Biochemist: Which surface of the target does this binder cover?

Structural biologist: A patch of helices and an adjoining loop on bacterial 6,7-dimethyl-8-ribityllumazine synthase, where leucines lie among small and charged residues. The structures are computer models, and all effects on binding are predicted from them rather than measured.

Biochemist: The target sequence is: MREIKGRMDASGKRFVVIVSRWNELVTSALLSGALDELARHGEPEVEVIHVPGAWEIPAAASAAIEKKPPSAILALGCILQGETPHAGNLAAEVGSALMRMQVEKHLPIAWGILTPDSVEQALDRAGLKHGNKGREAALAAIEMADLLGRL

The starting 72-residue minibinder is: SLLEDAIKALLETLKASETGTPEEDTENIKILEQLIAIAKANVDSQDMRDLLKFLKVALEWVKRQQARKRRQ

The predicted pose of the binder on its target:
Amino acid sequence: MREIKGRMDASGKRFVVIVSRWNELVTSALLSGALDELARHGEPEVEVIHVPGAWEIPAAASAAIEKKPPSAILALGCILQGETPHAGNLAAEVGSALMRMQVEKHLPIAWGILTPDSVEQALDRAGLKHGNKGREAALAAIEMADLLGRL
Amino acid sequence: SLLEDAIKALLETLKASETGTPEEDTENIKILEQLIAIAKANVDSQDMRDLLKFLKVALEWVKRQQARKRRQ
Repeated sequence: MREIKGRMDASGKRFVVIVSRWNELVTSALLSGALDELARHGEPEVEVIHVPGAWEIPAAASAAIEKKPPSAILALGCILQGETPHAGNLAAEVGSALMRMQVEKHLPIAWGILTPDSVEQALDRAGLKHGNKGREAALAAIEMADLLGRL
Repeated sequence: SLLEDAIKALLETLKASETGTPEEDTENIKILEQLIAIAKANVDSQDMRDLLKFLKVALEWVKRQQARKRRQ
């Protein structure tokens, strides 16, 4: 039996972090956690791409992959329920586009997009009480980037 | 606990700054600076380290909001 596992080693890898501006307090906190975690695992090369909202994340991801594919992408954002009439559709469409890119390009795209009911609920997941989803996305991106390099 | 008290103060300060005047934001900035000082003096867990990082993000956010309000 052969087991193949990714290691938490980002050394020599390149990461692209795409962060939306809508709900900027939350997304800045997600970004801070993600960057801190990436730095702890080998100080990899990191490029941060700022986009207006979650809707623009797939376009930025697609362009980044086309220009120079990174080892992984982190998608960071916040879609507050009730502040857009199409919040549920937005999250689903962004998720579908990013999942398709992952599969078609054999490239990890870590999901760090919150869909909270309130800003307080979002902040709880962005570094206050229940960890930081941006940090969690960075951990997943590191592991998957390493794993795919071993396949 | 100190962590829970600091989170409560932070959330109250952020809510106040959301609808407040630039003058109120000046006071909110002072509160955040005090919370940062307290957190720095009491770094004894990963949760407190994470809160310190969040407090710094919150401080910069309030400063940006204050500047934006003053331009209007």

Each variant is compared with the baseline, the best design so far. Is L10M, in the binder's first helix, favourable or unfavourable?

Structural biologist: Unfavourable, by prediction, so L10 stays. The leucine only grazes target L128. With methionine the model cannot place the binder reliably, so contacts offer no explanation.

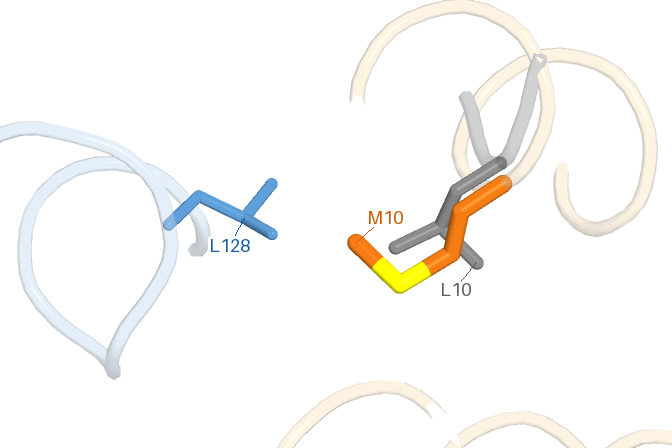
L10M overlaid on the baseline's pose near target L128, with the old side chain gray, the new one orange and target residues blue. Dashes in these pictures mark polar contacts in a single prediction; the discussion ignores those that don't recur across predictions.

Biochemist: How does R49Y, in the third helix, compare with the baseline?

Structural biologist: It is predicted to bind more tightly and becomes the baseline. The arginine has no steady partner, whereas tyrosine lies against target D36 and hydrogen-bonds to it. A close approach of like charges, binder K53 and target R40, also disappears, which may help.

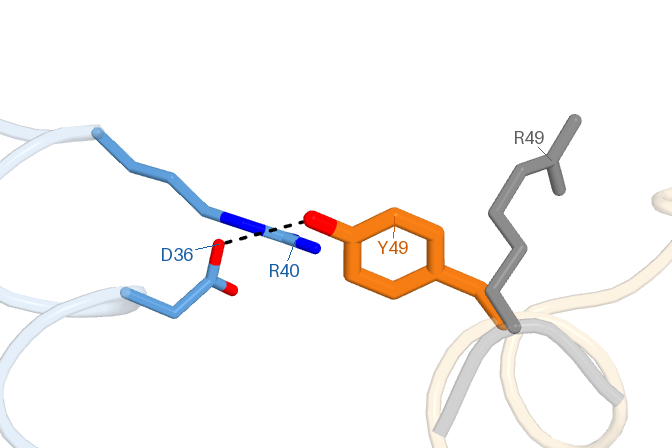
R49Y with target D36 and R40.

Biochemist: If I introduce K53I and R64K together in that helix, does binding go down?

Structural biologist: No, predicted binding goes up, and both are kept. Binder position 53 gives up its salt bridge to target D36 but still rests against it, and now meets target S32 too. K64 preserves the arginine's salt bridge to target E24. Neither change can be credited alone.

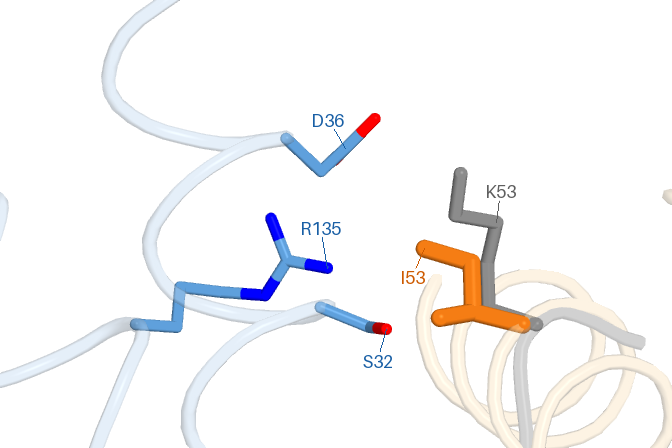
K53I with target S32, D36 and R135.

Biochemist: Is L11W, in the first helix, favourable?

Structural biologist: It is predicted to be strongly unfavourable, so L11 remains. Leucine sits against target L128, while tryptophan meets target E120 and L123 instead. The large ring probably cannot reproduce the close fit between two leucines.

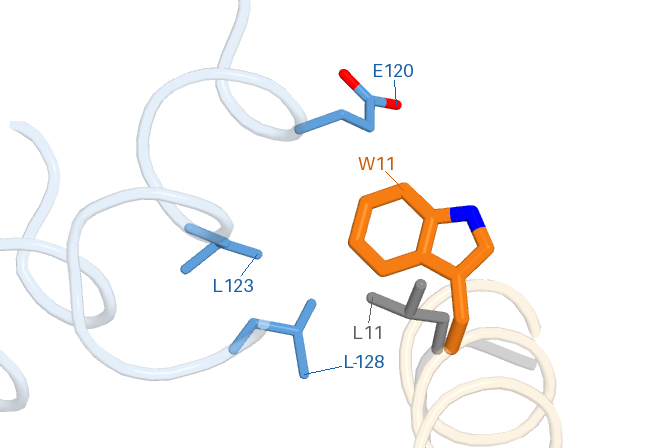
L11W with target E120, L123 and L128.

Biochemist: How does A58K, in the third helix, compare?

Structural biologist: It binds far more weakly in the model and is dropped. Alanine just brushes target L25, and lysine presses against it. Hydrogen bonds appear from binder K8 to the target's L128 backbone and from binder Q46 to target R40. However, binder I7 and L11 lose target L128, and binder L14 loses target L25. The long, charged side chain seems to disrupt hydrophobic packing.

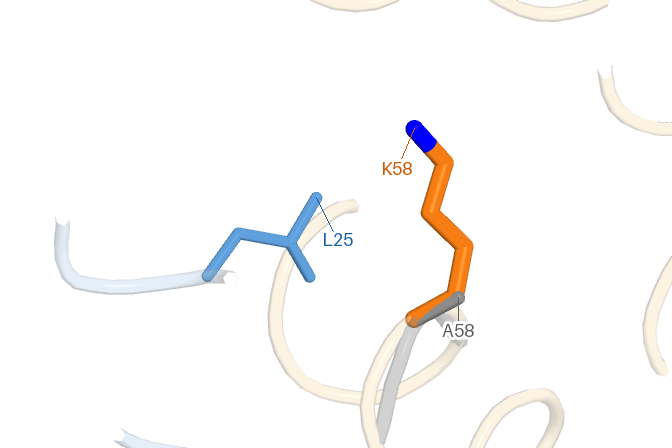
A58K with target L25.

Biochemist: Does binding fall with V57L next door?

Structural biologist: Yes, predicted binding drops sharply, and V57 stays. Both side chains contact target S28 and A29, but binder Y49 loses its hold on target D36 and R40. New contacts from binder L11 to target E120 and binder Q46 to target R40 apparently don't compensate. Extra bulk against the target helix may shift the binder.

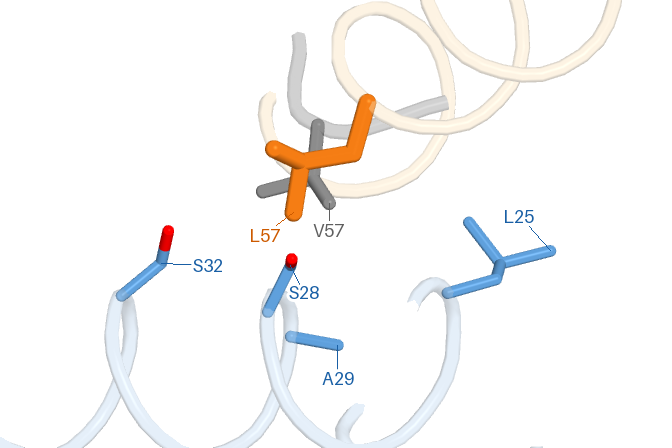
V57L with target L25, S28, A29 and S32.

Biochemist: Back in the first helix, is L10T favourable or unfavourable?

Structural biologist: Favourable in the prediction, so it joins the baseline. Threonine settles against target L128, which leucine hardly touches. Binder L11 gains contact with target E120, binder K15 forms a salt bridge to that glutamate, and binder F54 reaches target G127. Binder I53 and F54 lose target D36 and L25, respectively. A shorter side chain may let the helix sit closer.

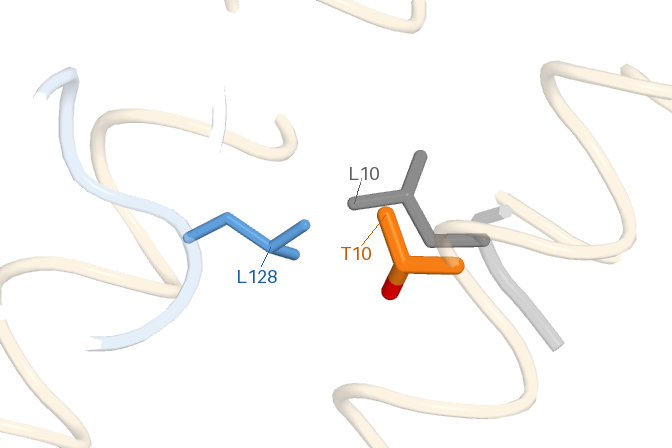
L10T with target L128.

Biochemist: How does R71A, near the binder's C-terminus, compare?

Structural biologist: It is expected to bind much as the baseline does, and isn't adopted. Neither residue makes steady contact with the target. Binder I53 regains target D36, without evident benefit.

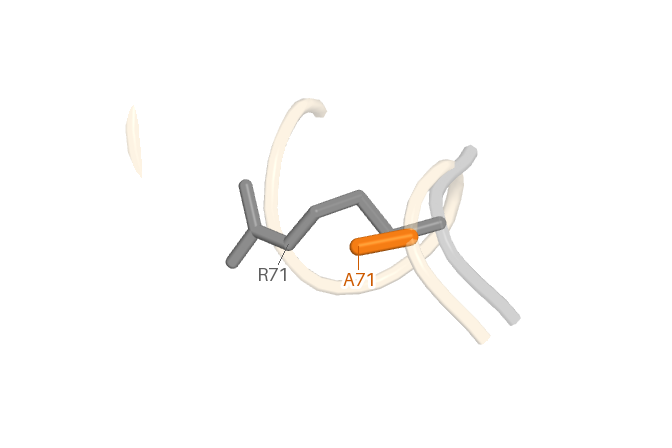
R71A, with no target residue near enough to draw.

Biochemist: If I put K15R into the first helix, does binding go down?

Structural biologist: No, computed binding holds steady, and K15 stays. Either positive side chain forms the salt bridge to target E120.

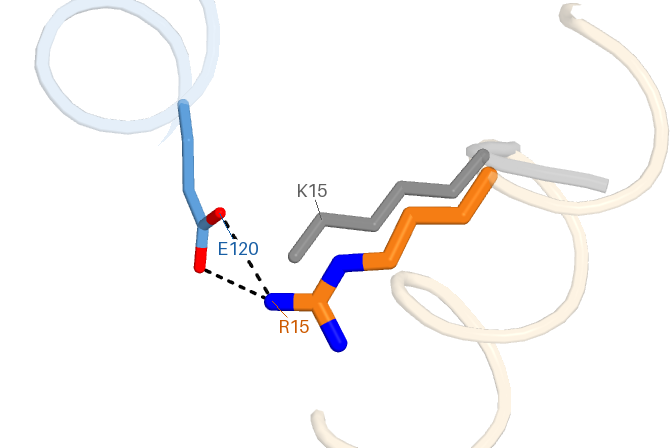
K15R with target E120.

Biochemist: Is V57D favourable or unfavourable?

Structural biologist: Strongly unfavourable, by prediction, so valine remains. Aspartate keeps target A29 and hydrogen-bonds to target S32, but loses valine's contact with target S28. Partly burying a charge probably costs more than that bond returns.

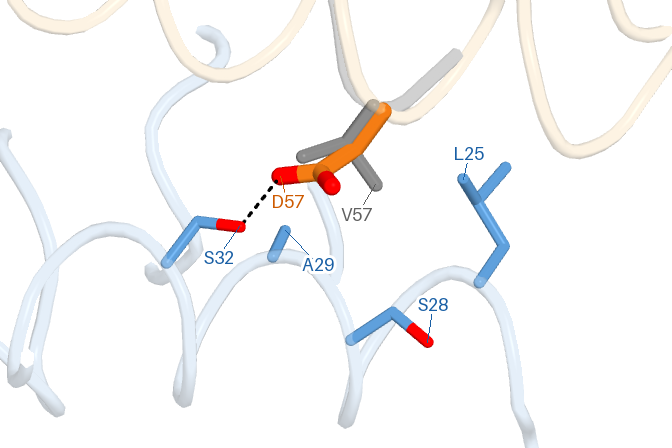
V57D with target L25, S28, A29 and S32.

Biochemist: How does a variant with both Q46E and F54L, in the third helix, compare?

Structural biologist: It is predicted to bind far more weakly, and neither change is kept. Q46 only skims target R40 and R135, while glutamate forms a salt bridge with R40. F54 touches target A29, L123, G127 and L128, but leucine retains only L128. The first helix's contacts also rearrange: binder I7 and T10 lose the target loop, and binder E12 approaches the like-charged target D124. This pair alone can't show which change is responsible.

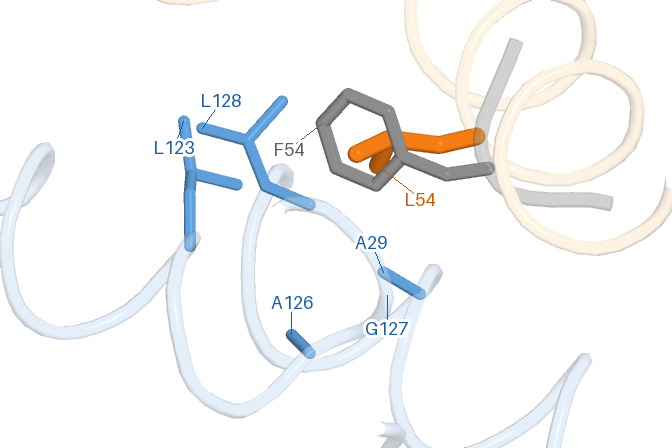
F54L from the paired variant, with target A29, L123, A126, G127 and L128.

Biochemist: Does I7Q, in the first helix, lower binding?

Structural biologist: No, modelled binding rises, making this the baseline. Isoleucine lies against target L128 and K129. Glutamine keeps the K129 contact and hydrogen-bonds to the L128 backbone, while binder L51 also comes to rest on that leucine. An amide plausibly suits a loop with backbone groups available for pairing.

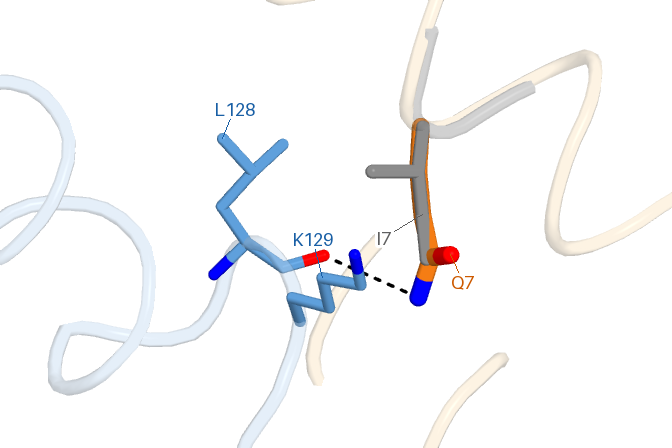
I7Q with target L128 and K129.

Biochemist: Is F54L by itself favourable or unfavourable?

Structural biologist: Neither; it looks neutral in the prediction, so F54 stays. Leucine loses target A29 and L123 but keeps G127 and L128, and a backbone hydrogen bond between binder L51 and target G127 may compensate. That casts suspicion on Q46E or the combination in the earlier pair, although the baseline now has Q7, so the comparison is imperfect.

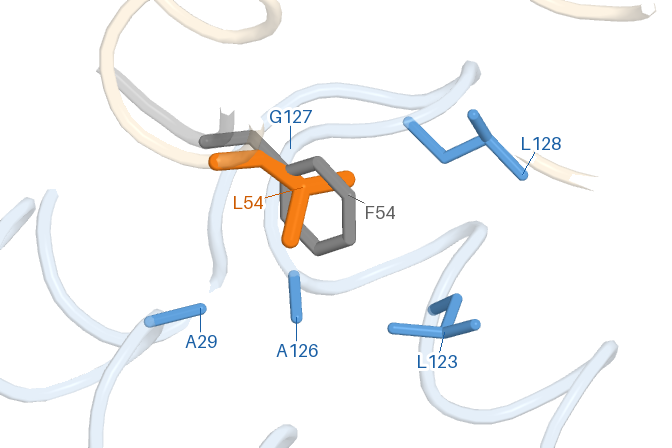
F54L alone, with target A29, L123, A126, G127 and L128.

Biochemist: How does K15H compare with the baseline?

Structural biologist: Its predicted binding is about the same, and lysine is retained. Histidine scarcely reaches target E120 and the salt bridge is lost, which suggests that bridge contributes little.

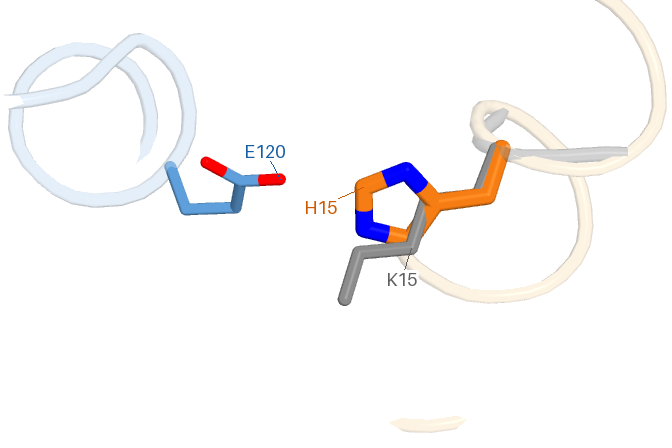
K15H with target E120.

Biochemist: If I introduce F54W, does binding go down?

Structural biologist: Yes, it drops steeply in the model, and the change is discarded. Tryptophan keeps all of phenylalanine's partners and adds target L25, so the contacts don't explain the loss. The larger ring may crowd the site.

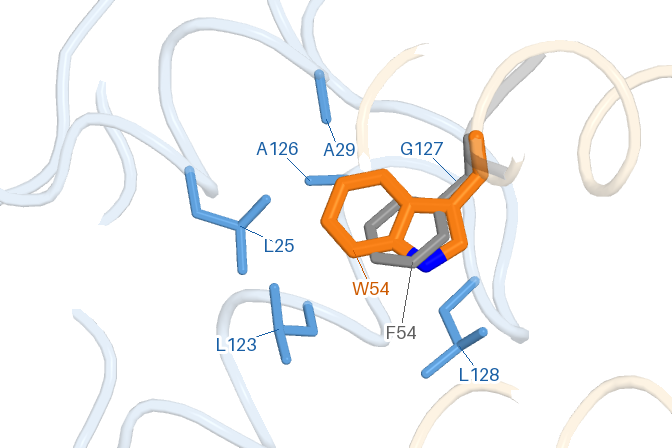
F54W with target L25, A29, L123, A126, G127 and L128.

Biochemist: Is F54Y favourable or unfavourable?

Structural biologist: It is predicted to be strongly unfavourable, so phenylalanine stays. Tyrosine meets the same target residues, but binder L51 loses target L128. The added hydroxyl may be hard to accommodate in a tight, largely nonpolar space, consistent with leucine being tolerated and tryptophan not.

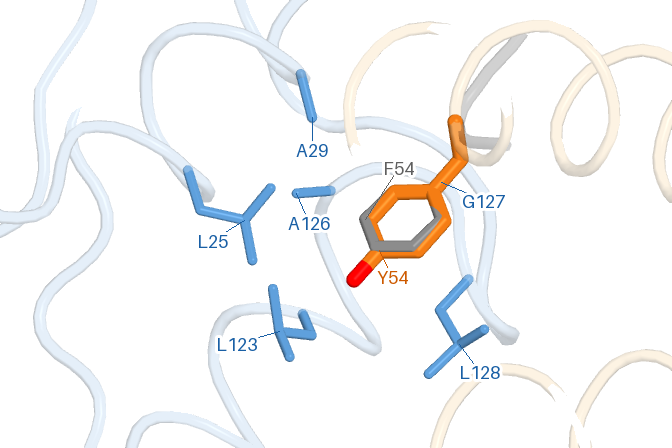
F54Y with target L25, A29, L123, A126, G127 and L128.

Biochemist: Which design is best overall?

Structural biologist: The one carrying I7Q, L10T, R49Y, K53I and R64K. It is predicted to bind far better than the start, with a confidently modelled interface.

Its sequence is: SLLEDAQKATLETLKASETGTPEEDTENIKILEQLIAIAKANVDSQDMYDLLIFLKVALEWVKKQQARKRRQ

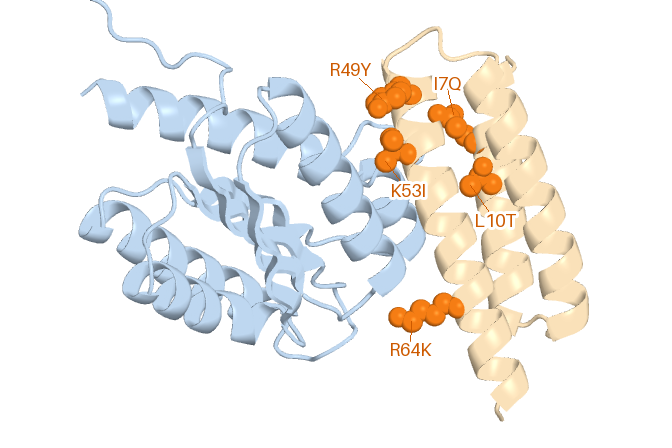
The whole final complex, with the target pale blue, the binder pale orange and side chains that differ from the start as orange spheres.

Biochemist: So what does this target want from a binder?

Structural biologist: The predictions favour a closely fitted hydrophobic centre. Binder T10, L11, L51 and F54 gather around target L128, and binder V57 sits on target S28 and A29. Binder L14 and W61 cover target L25, though no variant tests them. On the binder, the preference is for short threonine at 10, leucine at 11, phenylalanine or leucine at 54, valine at 57 and small alanine at 58.

Around that centre, the predictions favour hydrogen bonds, from binder Q7 to the target's loop backbone and from binder Y49 to target D36 and R40. Binder I53 and K64 are favoured as a pair. Binder D50, K64 and K15 form salt bridges with target R135, E24 and E120, respectively, though the last looks dispensable.

The models argue against methionine at binder position 10, extra bulk at 11, 54 or 57, aspartate at 57, lysine at 58, and Q46E combined with F54L. An added contact seems to be worth little if it disturbs the packing around it.